Scientist: The target is Activator of Hsp90 ATPase homologue 1/2-like C-terminal domain-containing protein.

Target sequence: MAVRQHLVQSPPSAVWEVLSDPDRYAEWVVGTEETTPLFGTWPEVGAALRYTVALGPYRFEGSTVVRRLEPPHRLELEARSGPAGTARIAIEIVPWGEDTLVIVDEHPLRGPGARLHNAVVEAALQLRHRRMLRRLAEVVESTAATRA

Starting minibinder: MSVEELREIALKLIDMMEQYAVTERNKRAVKYFRKLVKRYRTEDNLETAIYVIYQYYLEAIAEAEQ

Folding the sequences together gives this model.
Amino acid sequence: MAVRQHLVQSPPSAVWEVLSDPDRYAEWVVGTEETTPLFGTWPEVGAALRYTVALGPYRFEGSTVVRRLEPPHRLELEARSGPAGTARIAIEIVPWGEDTLVIVDEHPLRGPGARLHNAVVEAALQLRHRRMLRRLAEVVESTAATRA
Amino acid sequence: MSVEELREIALKLIDMMEQYAVTERNKRAVKYFRKLVKRYRTEDNLETAIYVIYQYYLEAIAEAEQ
């Protein structure tokens, strides 16, 4: 189980605007070098992005498909990474005064990740989510500051 | 979490991946990742490395299990 939350100092609509923009995906998803549209219109259900993850010369591709969309408060994605498997990623937007609490929960669905019960694996997932949420907050907050 | 704590997590993941590295590609990746992680000095670089190495670890398991 990998659940993490972060306060974003912007209203929920500002957070939703970033999440629903396919051109901003690589800005907040850790490890993602680039994305391209695969099919559909992001963030409609069934819409998909192809993404590339890289570390030096080692690269792989995957896709992310929208599985649930409940604007302005919930987006569920399925990340598909070939032999590495698939995972469901739920992003919830909760109003918090003038700001927003963003909650991320990830459940491995298929592949080796669904079978792993290991403290190192859990730490890796929590670190990814922590950094992703911090990046999302930075993107949202910097966008809001520019428009002010 | 400190840079040194992040490095330890990354190195443990690499050790775990190595147990499943049956292809030459994965054996080379293990060597590369270990060298890179030892050189990295920032939280950002190590956190990114941890995510990518985790994905390679899952792939290595799937390949070893057919």

Colleague: All structures and outcomes here are computed rather than measured, so real binding may differ.

Scientist: Binder Met1 rests on target Leu127, and binder Arg28 grazes target Tyr58. Can methionine 1 to valine with arginine 28 to phenylalanine be regarded as beneficial?

Colleague: No, the pair is predicted to be inconsequential, so the start remains the running best. Val1 touches target Leu127 and Arg130, and Phe28 settles against Tyr58, but binder Val52 loses target Val53.

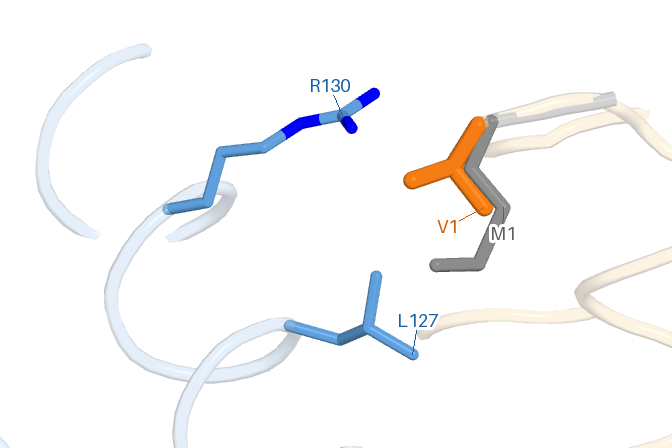
Methionine 1 to valine near target Leu127 and Arg130, with the old side chain gray, the new one orange and target residues blue. These views use one predicted model apiece and draw its polar contacts as dashes; the text goes by what most predictions agree on, which may be fewer bonds.

Scientist: Binder Gln55, in helix 3, lies against target Phe60. Is glutamine 55 to leucine worth synthesizing for tighter binding?

Colleague: Yes, likely worth it: predicted binding improves, making this the running best. Leucine keeps that contact and probably suits the aromatic ring better than a polar amide does. Hydrogen bonds also appear from the binder's Asp44 backbone and Thr48 to target Arg131, and from binder Tyr51 to target Arg128.

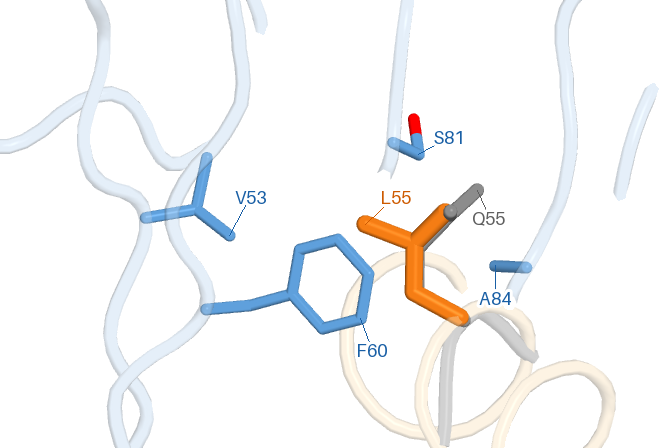
Glutamine 55 to leucine, with target Val53, Phe60, Ser81 and Ala84.

Scientist: Binder Asp44 meets target Arg131 through packing, a salt bridge and that backbone bond. Aspartate 44 to serine: good idea or bad?

Colleague: Neither, really. Modelled binding holds steady, and Asp44 stays. Serine hydrogen-bonds to Arg131 instead, suggesting the salt bridge is dispensable.

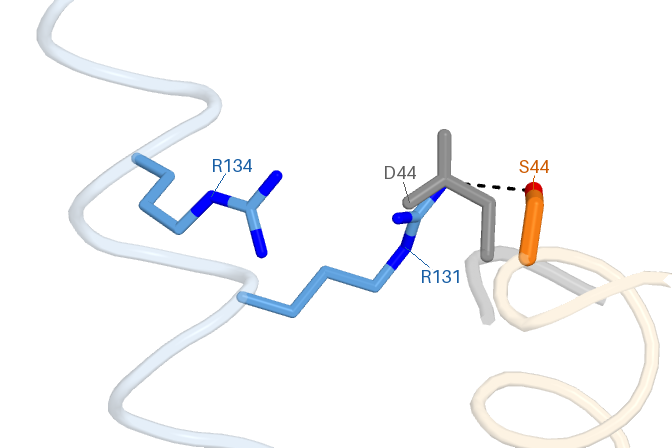
Aspartate 44 to serine, with target Arg131 and Arg134.

Scientist: Binder Met16, in helix 1, touches target Val120. Would skipping methionine 16 to phenylalanine mean missing a better binder?

Colleague: No, it is expected to bind about the same. The ring meets the same valine, apparently trading one hydrophobic contact for another.

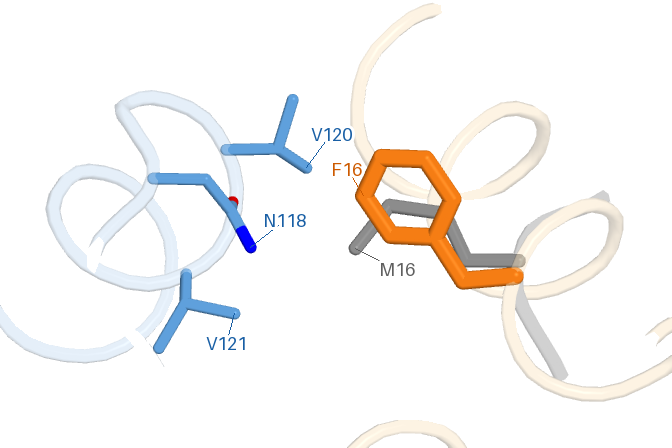
Methionine 16 to phenylalanine, with target Asn118, Val120 and Val121.

Scientist: Binder Val52 sits against Val53 and Leu55 on a target strand. Does valine 52 to isoleucine count as beneficial?

Colleague: No, its predicted effect is negligible. Isoleucine also reaches target Ala54, but binder Asp44 loses its backbone bond to target Arg131, perhaps offsetting that.

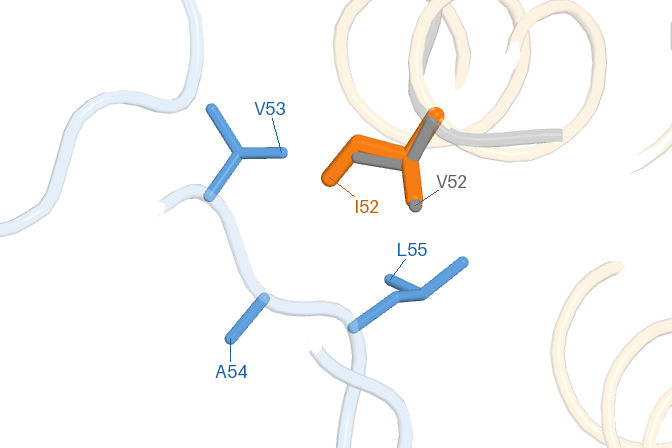
Valine 52 to isoleucine, with target Val53, Ala54 and Leu55.

Scientist: Back at binder Met16, against target Val120, is methionine 16 to tyrosine worth making?

Colleague: Probably not; computed binding looks unchanged. Tyrosine also touches only Val120, which seems equally well served by a flexible chain or a ring.

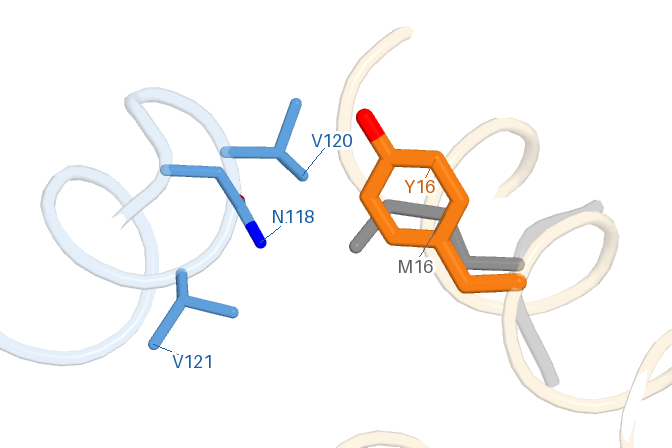
Methionine 16 to tyrosine, with target Asn118, Val120 and Val121.

Scientist: Tyr40, in a binder loop, leans on target Leu55. Tyrosine 40 to arginine: good or bad for binding?

Colleague: Neither; predicted affinity holds. Arginine finds no lasting contact with the target, so the tyrosine's packing probably contributes little.

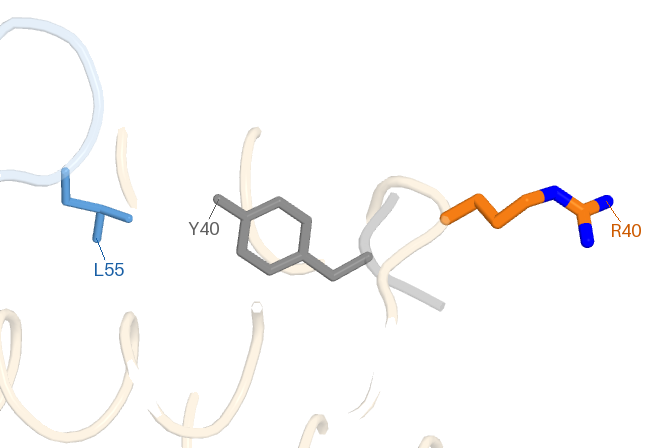
Tyrosine 40 to arginine, with target Leu55.

Scientist: Binder Ala49 also touches target Leu55. If I drop alanine 49 to leucine from the panel, do I miss a better binder?

Colleague: No, modelled binding is about the same. Despite its size, leucine only brushes target Leu55. The binder's Ala29 backbone gains a hydrogen bond to target Tyr58, while binder Phe33 and Val52 lose some packing, so the bulk seems merely to redistribute contacts.

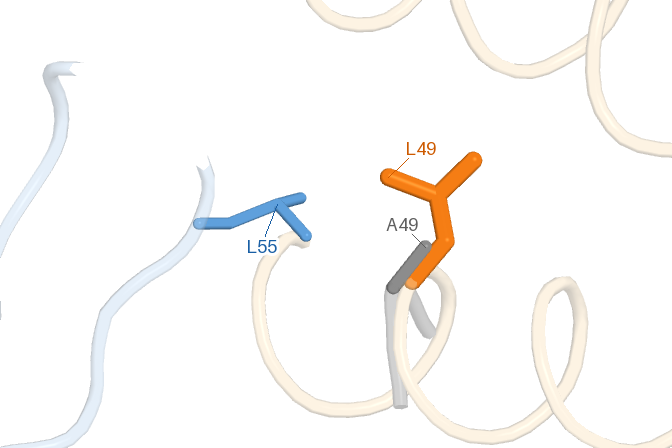
Alanine 49 to leucine, with target Leu55.

Scientist: Binder Leu36 contacts target Leu55, while binder Glu47 lies against target Arg131 and forms salt bridges with Arg130 and Arg134. Is leucine 36 to tyrosine with glutamate 47 to proline beneficial?

Colleague: No, it is inconsequential in the prediction. Both positions keep their packing, but proline cannot form the salt bridges. New contacts from binder Tyr32, Thr48 and Val52 may compensate.

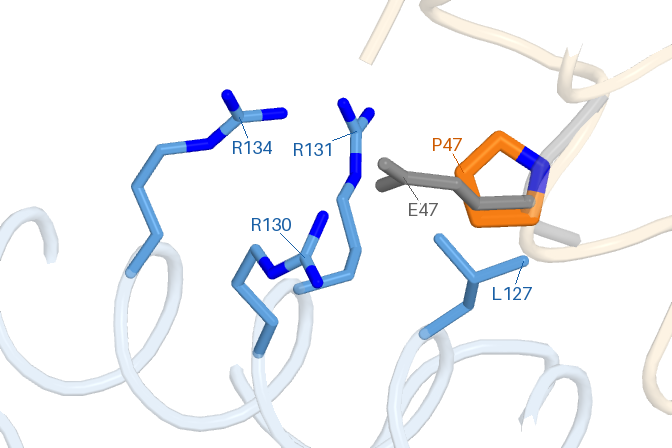
Glutamate 47 to proline, with target Leu127, Arg130, Arg131 and Arg134.

Scientist: Binder Leu6 meets target Leu127, and binder Leu58 meets target Ala84, Pro112 and Gly113. Is leucine 6 to threonine with leucine 58 to valine worth synthesizing?

Colleague: Probably not; expected binding is unchanged. Val58 keeps the same partners, while Thr6 hardly reaches Leu127. Binder Ile9 and Tyr51 pick up target Ala123 and Val53, respectively, possibly balancing that loss.

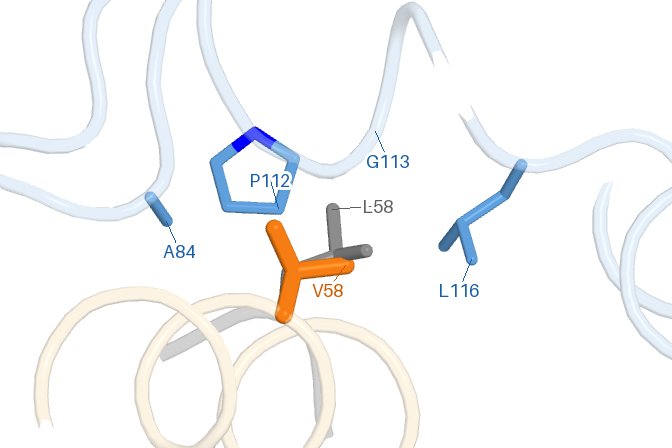
Leucine 58 to valine, with target Ala84, Pro112, Gly113 and Leu116.

Scientist: Binder Arg25 skims target Tyr58 and Arg59, and binder Asp44 still pairs with target Arg131. Arginine 25 to glutamate with aspartate 44 to glutamate: good idea or bad?

Colleague: Neither; predicted binding stays level. Glu25 only grazes Tyr58. The longer Glu44 still touches Arg131 but forms its salt bridge with target Arg135, plausibly an even exchange.

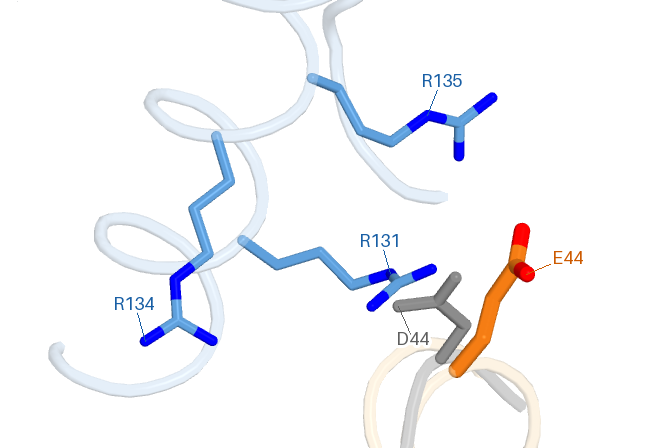
Aspartate 44 to glutamate, with target Arg131, Arg134 and Arg135.

Scientist: Binder Thr48 hydrogen-bonds to target Arg131. Would leaving out threonine 48 to tyrosine cost me a better binder?

Colleague: No, computed binding is similar. Tyrosine lies against target Gly31, Ala54, Leu55 and Arg131 and hydrogen-bonds to the backbones of Gly31 and Ala54, so the contacts don't explain the lack of gain. The running best still carries only glutamine 55 to leucine.

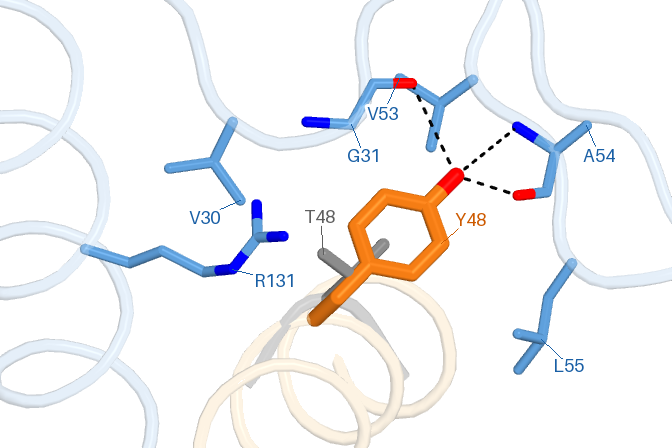
Threonine 48 to tyrosine, with target Gly31, Ala54, Leu55 and Arg131.

Scientist: Binder Tyr56 lies along target Tyr58, Arg59 and Phe60, hydrogen-bonding to the Arg59 backbone, while binder Asp44 pairs with target Arg131. Can aspartate 44 to glutamate with tyrosine 56 to phenylalanine be considered beneficial?

Colleague: Yes, it is predicted to be beneficial, and it becomes the running best. Phe56 keeps the packing without the hydrogen bond, and binder Arg25 now bonds to that backbone. Glu44 forms a salt bridge with target Arg135. The strand may prefer a plain hydrophobic ring, but neither mutation appears alone, so the credit belongs to the pair.

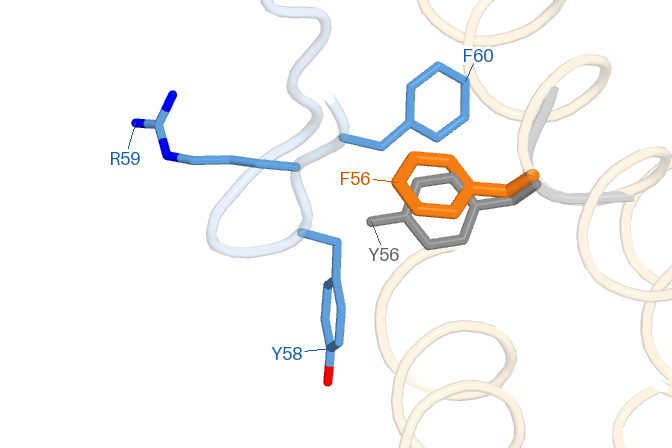
Tyrosine 56 to phenylalanine, with target Tyr58, Arg59 and Phe60.

Scientist: Binder Leu55 now touches target Val53 and Phe60, and binder Phe56 covers target Tyr58 through Phe60. Is leucine 55 to glutamate with phenylalanine 56 to tyrosine worth making?

Colleague: No, it is predicted to bind far worse, and neither mutation is kept. Glu55 still touches Phe60, hydrogen-bonds to target Ser81 and forms a salt bridge with target Arg128, while Tyr56 regains its bond to the Arg59 backbone. Those bonds may not repay the cost of stripping water from a charge in a hydrophobic patch, though the tyrosine could share the blame.

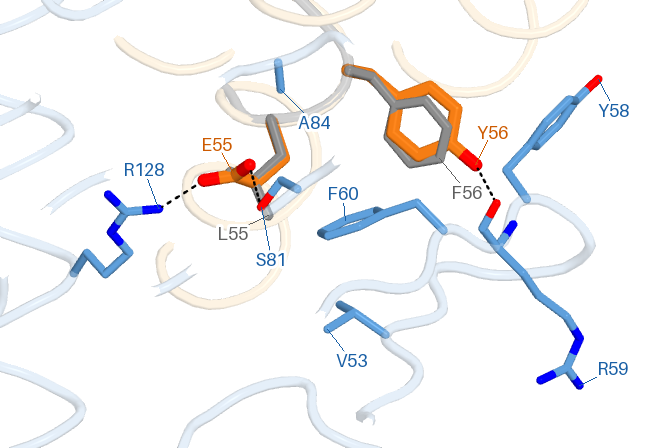
Leucine 55 to glutamate and phenylalanine 56 to tyrosine, with target Val53, Tyr58, Arg59, Phe60, Ser81 and Arg128.

Scientist: In the running best, binder Thr48 touches target Val30 and hydrogen-bonds to Arg135. Threonine 48 to histidine: good idea or bad?

Colleague: Neither; modelled binding holds steady, so threonine stays. Histidine meets target Gly31 and bonds to the Ala54 backbone, while binder Glu44 switches its salt bridge to target Arg131. As with tyrosine, reaching that backbone seems to bring no net benefit.

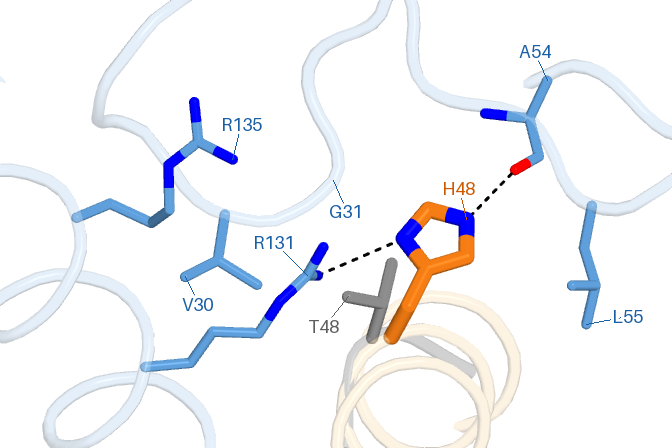
Threonine 48 to histidine, with target Val30, Gly31, Ala54, Arg131 and Arg135.

Scientist: Binder Tyr51 rests against target Arg128. Would dropping tyrosine 51 to serine mean missing a better binder?

Colleague: Yes, keep it; it is predicted to bind better and becomes the running best. Ser51 touches target Val30 and Arg128, and its backbone hydrogen-bonds to Arg128. Binder Arg25 and Arg28 also settle onto target Tyr58, and binder Ile50 onto target Leu127. The smaller side chain may let helix 3 sit more snugly.

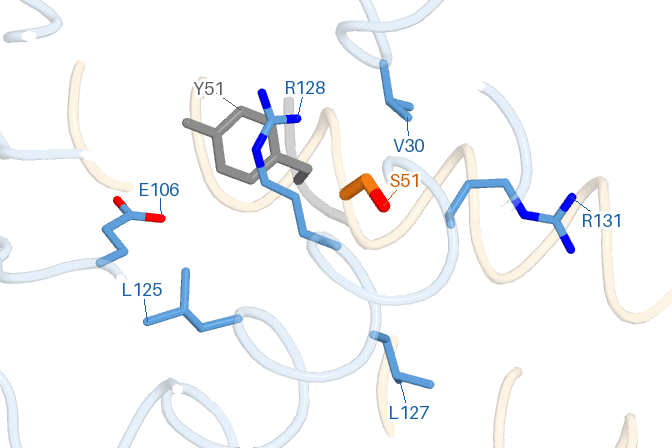
Tyrosine 51 to serine, with target Val30, Leu127 and Arg128.

Scientist: Binder Glu44 now pairs with target Arg131, and binder Phe56 spans target Val53, Ala54, Tyr58, Arg59 and Phe60. Is glutamate 44 to aspartate with phenylalanine 56 to leucine beneficial?

Colleague: No, it is predicted to be detrimental, so the running best stands. Asp44 preserves the Arg131 contacts, but Leu56 reaches only Phe60, and binder Ser51 loses its backbone bond. Losing the broad ring is the likelier cause, although this variant doesn't isolate it.

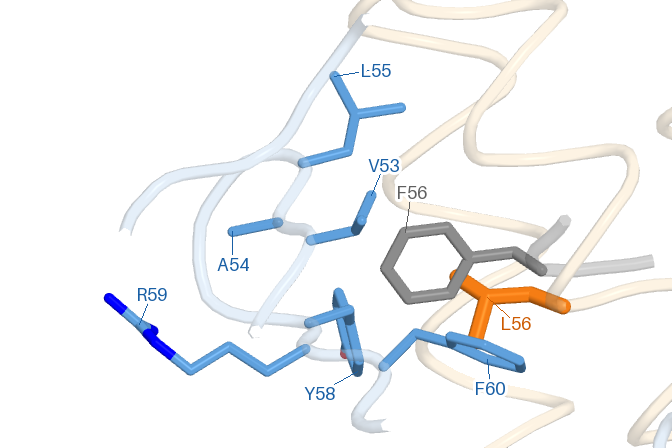
Phenylalanine 56 to leucine, with target Val53, Ala54, Tyr58, Arg59 and Phe60.

Scientist: Which design is best overall?

Colleague: The one combining glutamine 55 to leucine, aspartate 44 to glutamate, tyrosine 56 to phenylalanine and tyrosine 51 to serine. It is predicted to bind far better than the start, with a confidently modelled interface.

Its sequence: MSVEELREIALKLIDMMEQYAVTERNKRAVKYFRKLVKRYRTEENLETAISVIYLFYLEAIAEAEQ

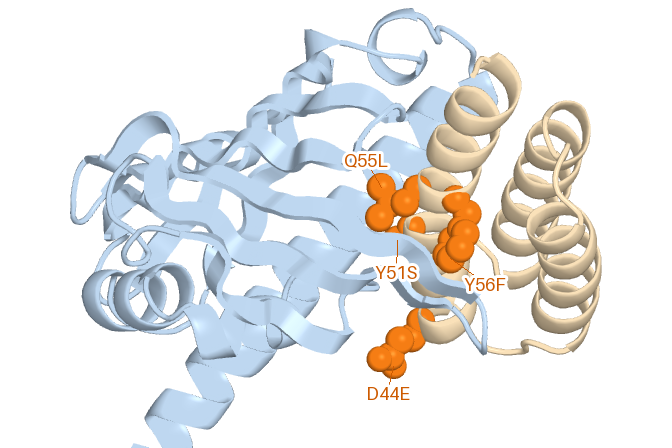
The final complex, with the target pale blue, the binder pale orange and side chains that differ from the start as orange spheres.

Scientist: So what does this target want from a binder?

Colleague: The predictions favor a hydrophobic face on helix 3, with leucine at binder position 55 against target Val53 and Phe60, and phenylalanine at 56 spread across the neighboring strand residues. At 51, beside target Val30 and Arg128, they prefer small serine to bulky tyrosine.

Around that center, binder helix 1 covers target Val120 and Leu127, and helix 2 covers target Leu55 and Tyr58. Binder Glu44, Glu47 and Glu65 pair with target arginines, although variants lacking the charge at 44 or 47 hold steady.

Larger side chains at binder positions 16, 48, 49 and 52 bring no predicted gain, even when they add contacts. The changes to avoid, each judged as part of a pair, are a charge at 55 alongside tyrosine at 56, and loss of the ring at 56 alongside aspartate at 44.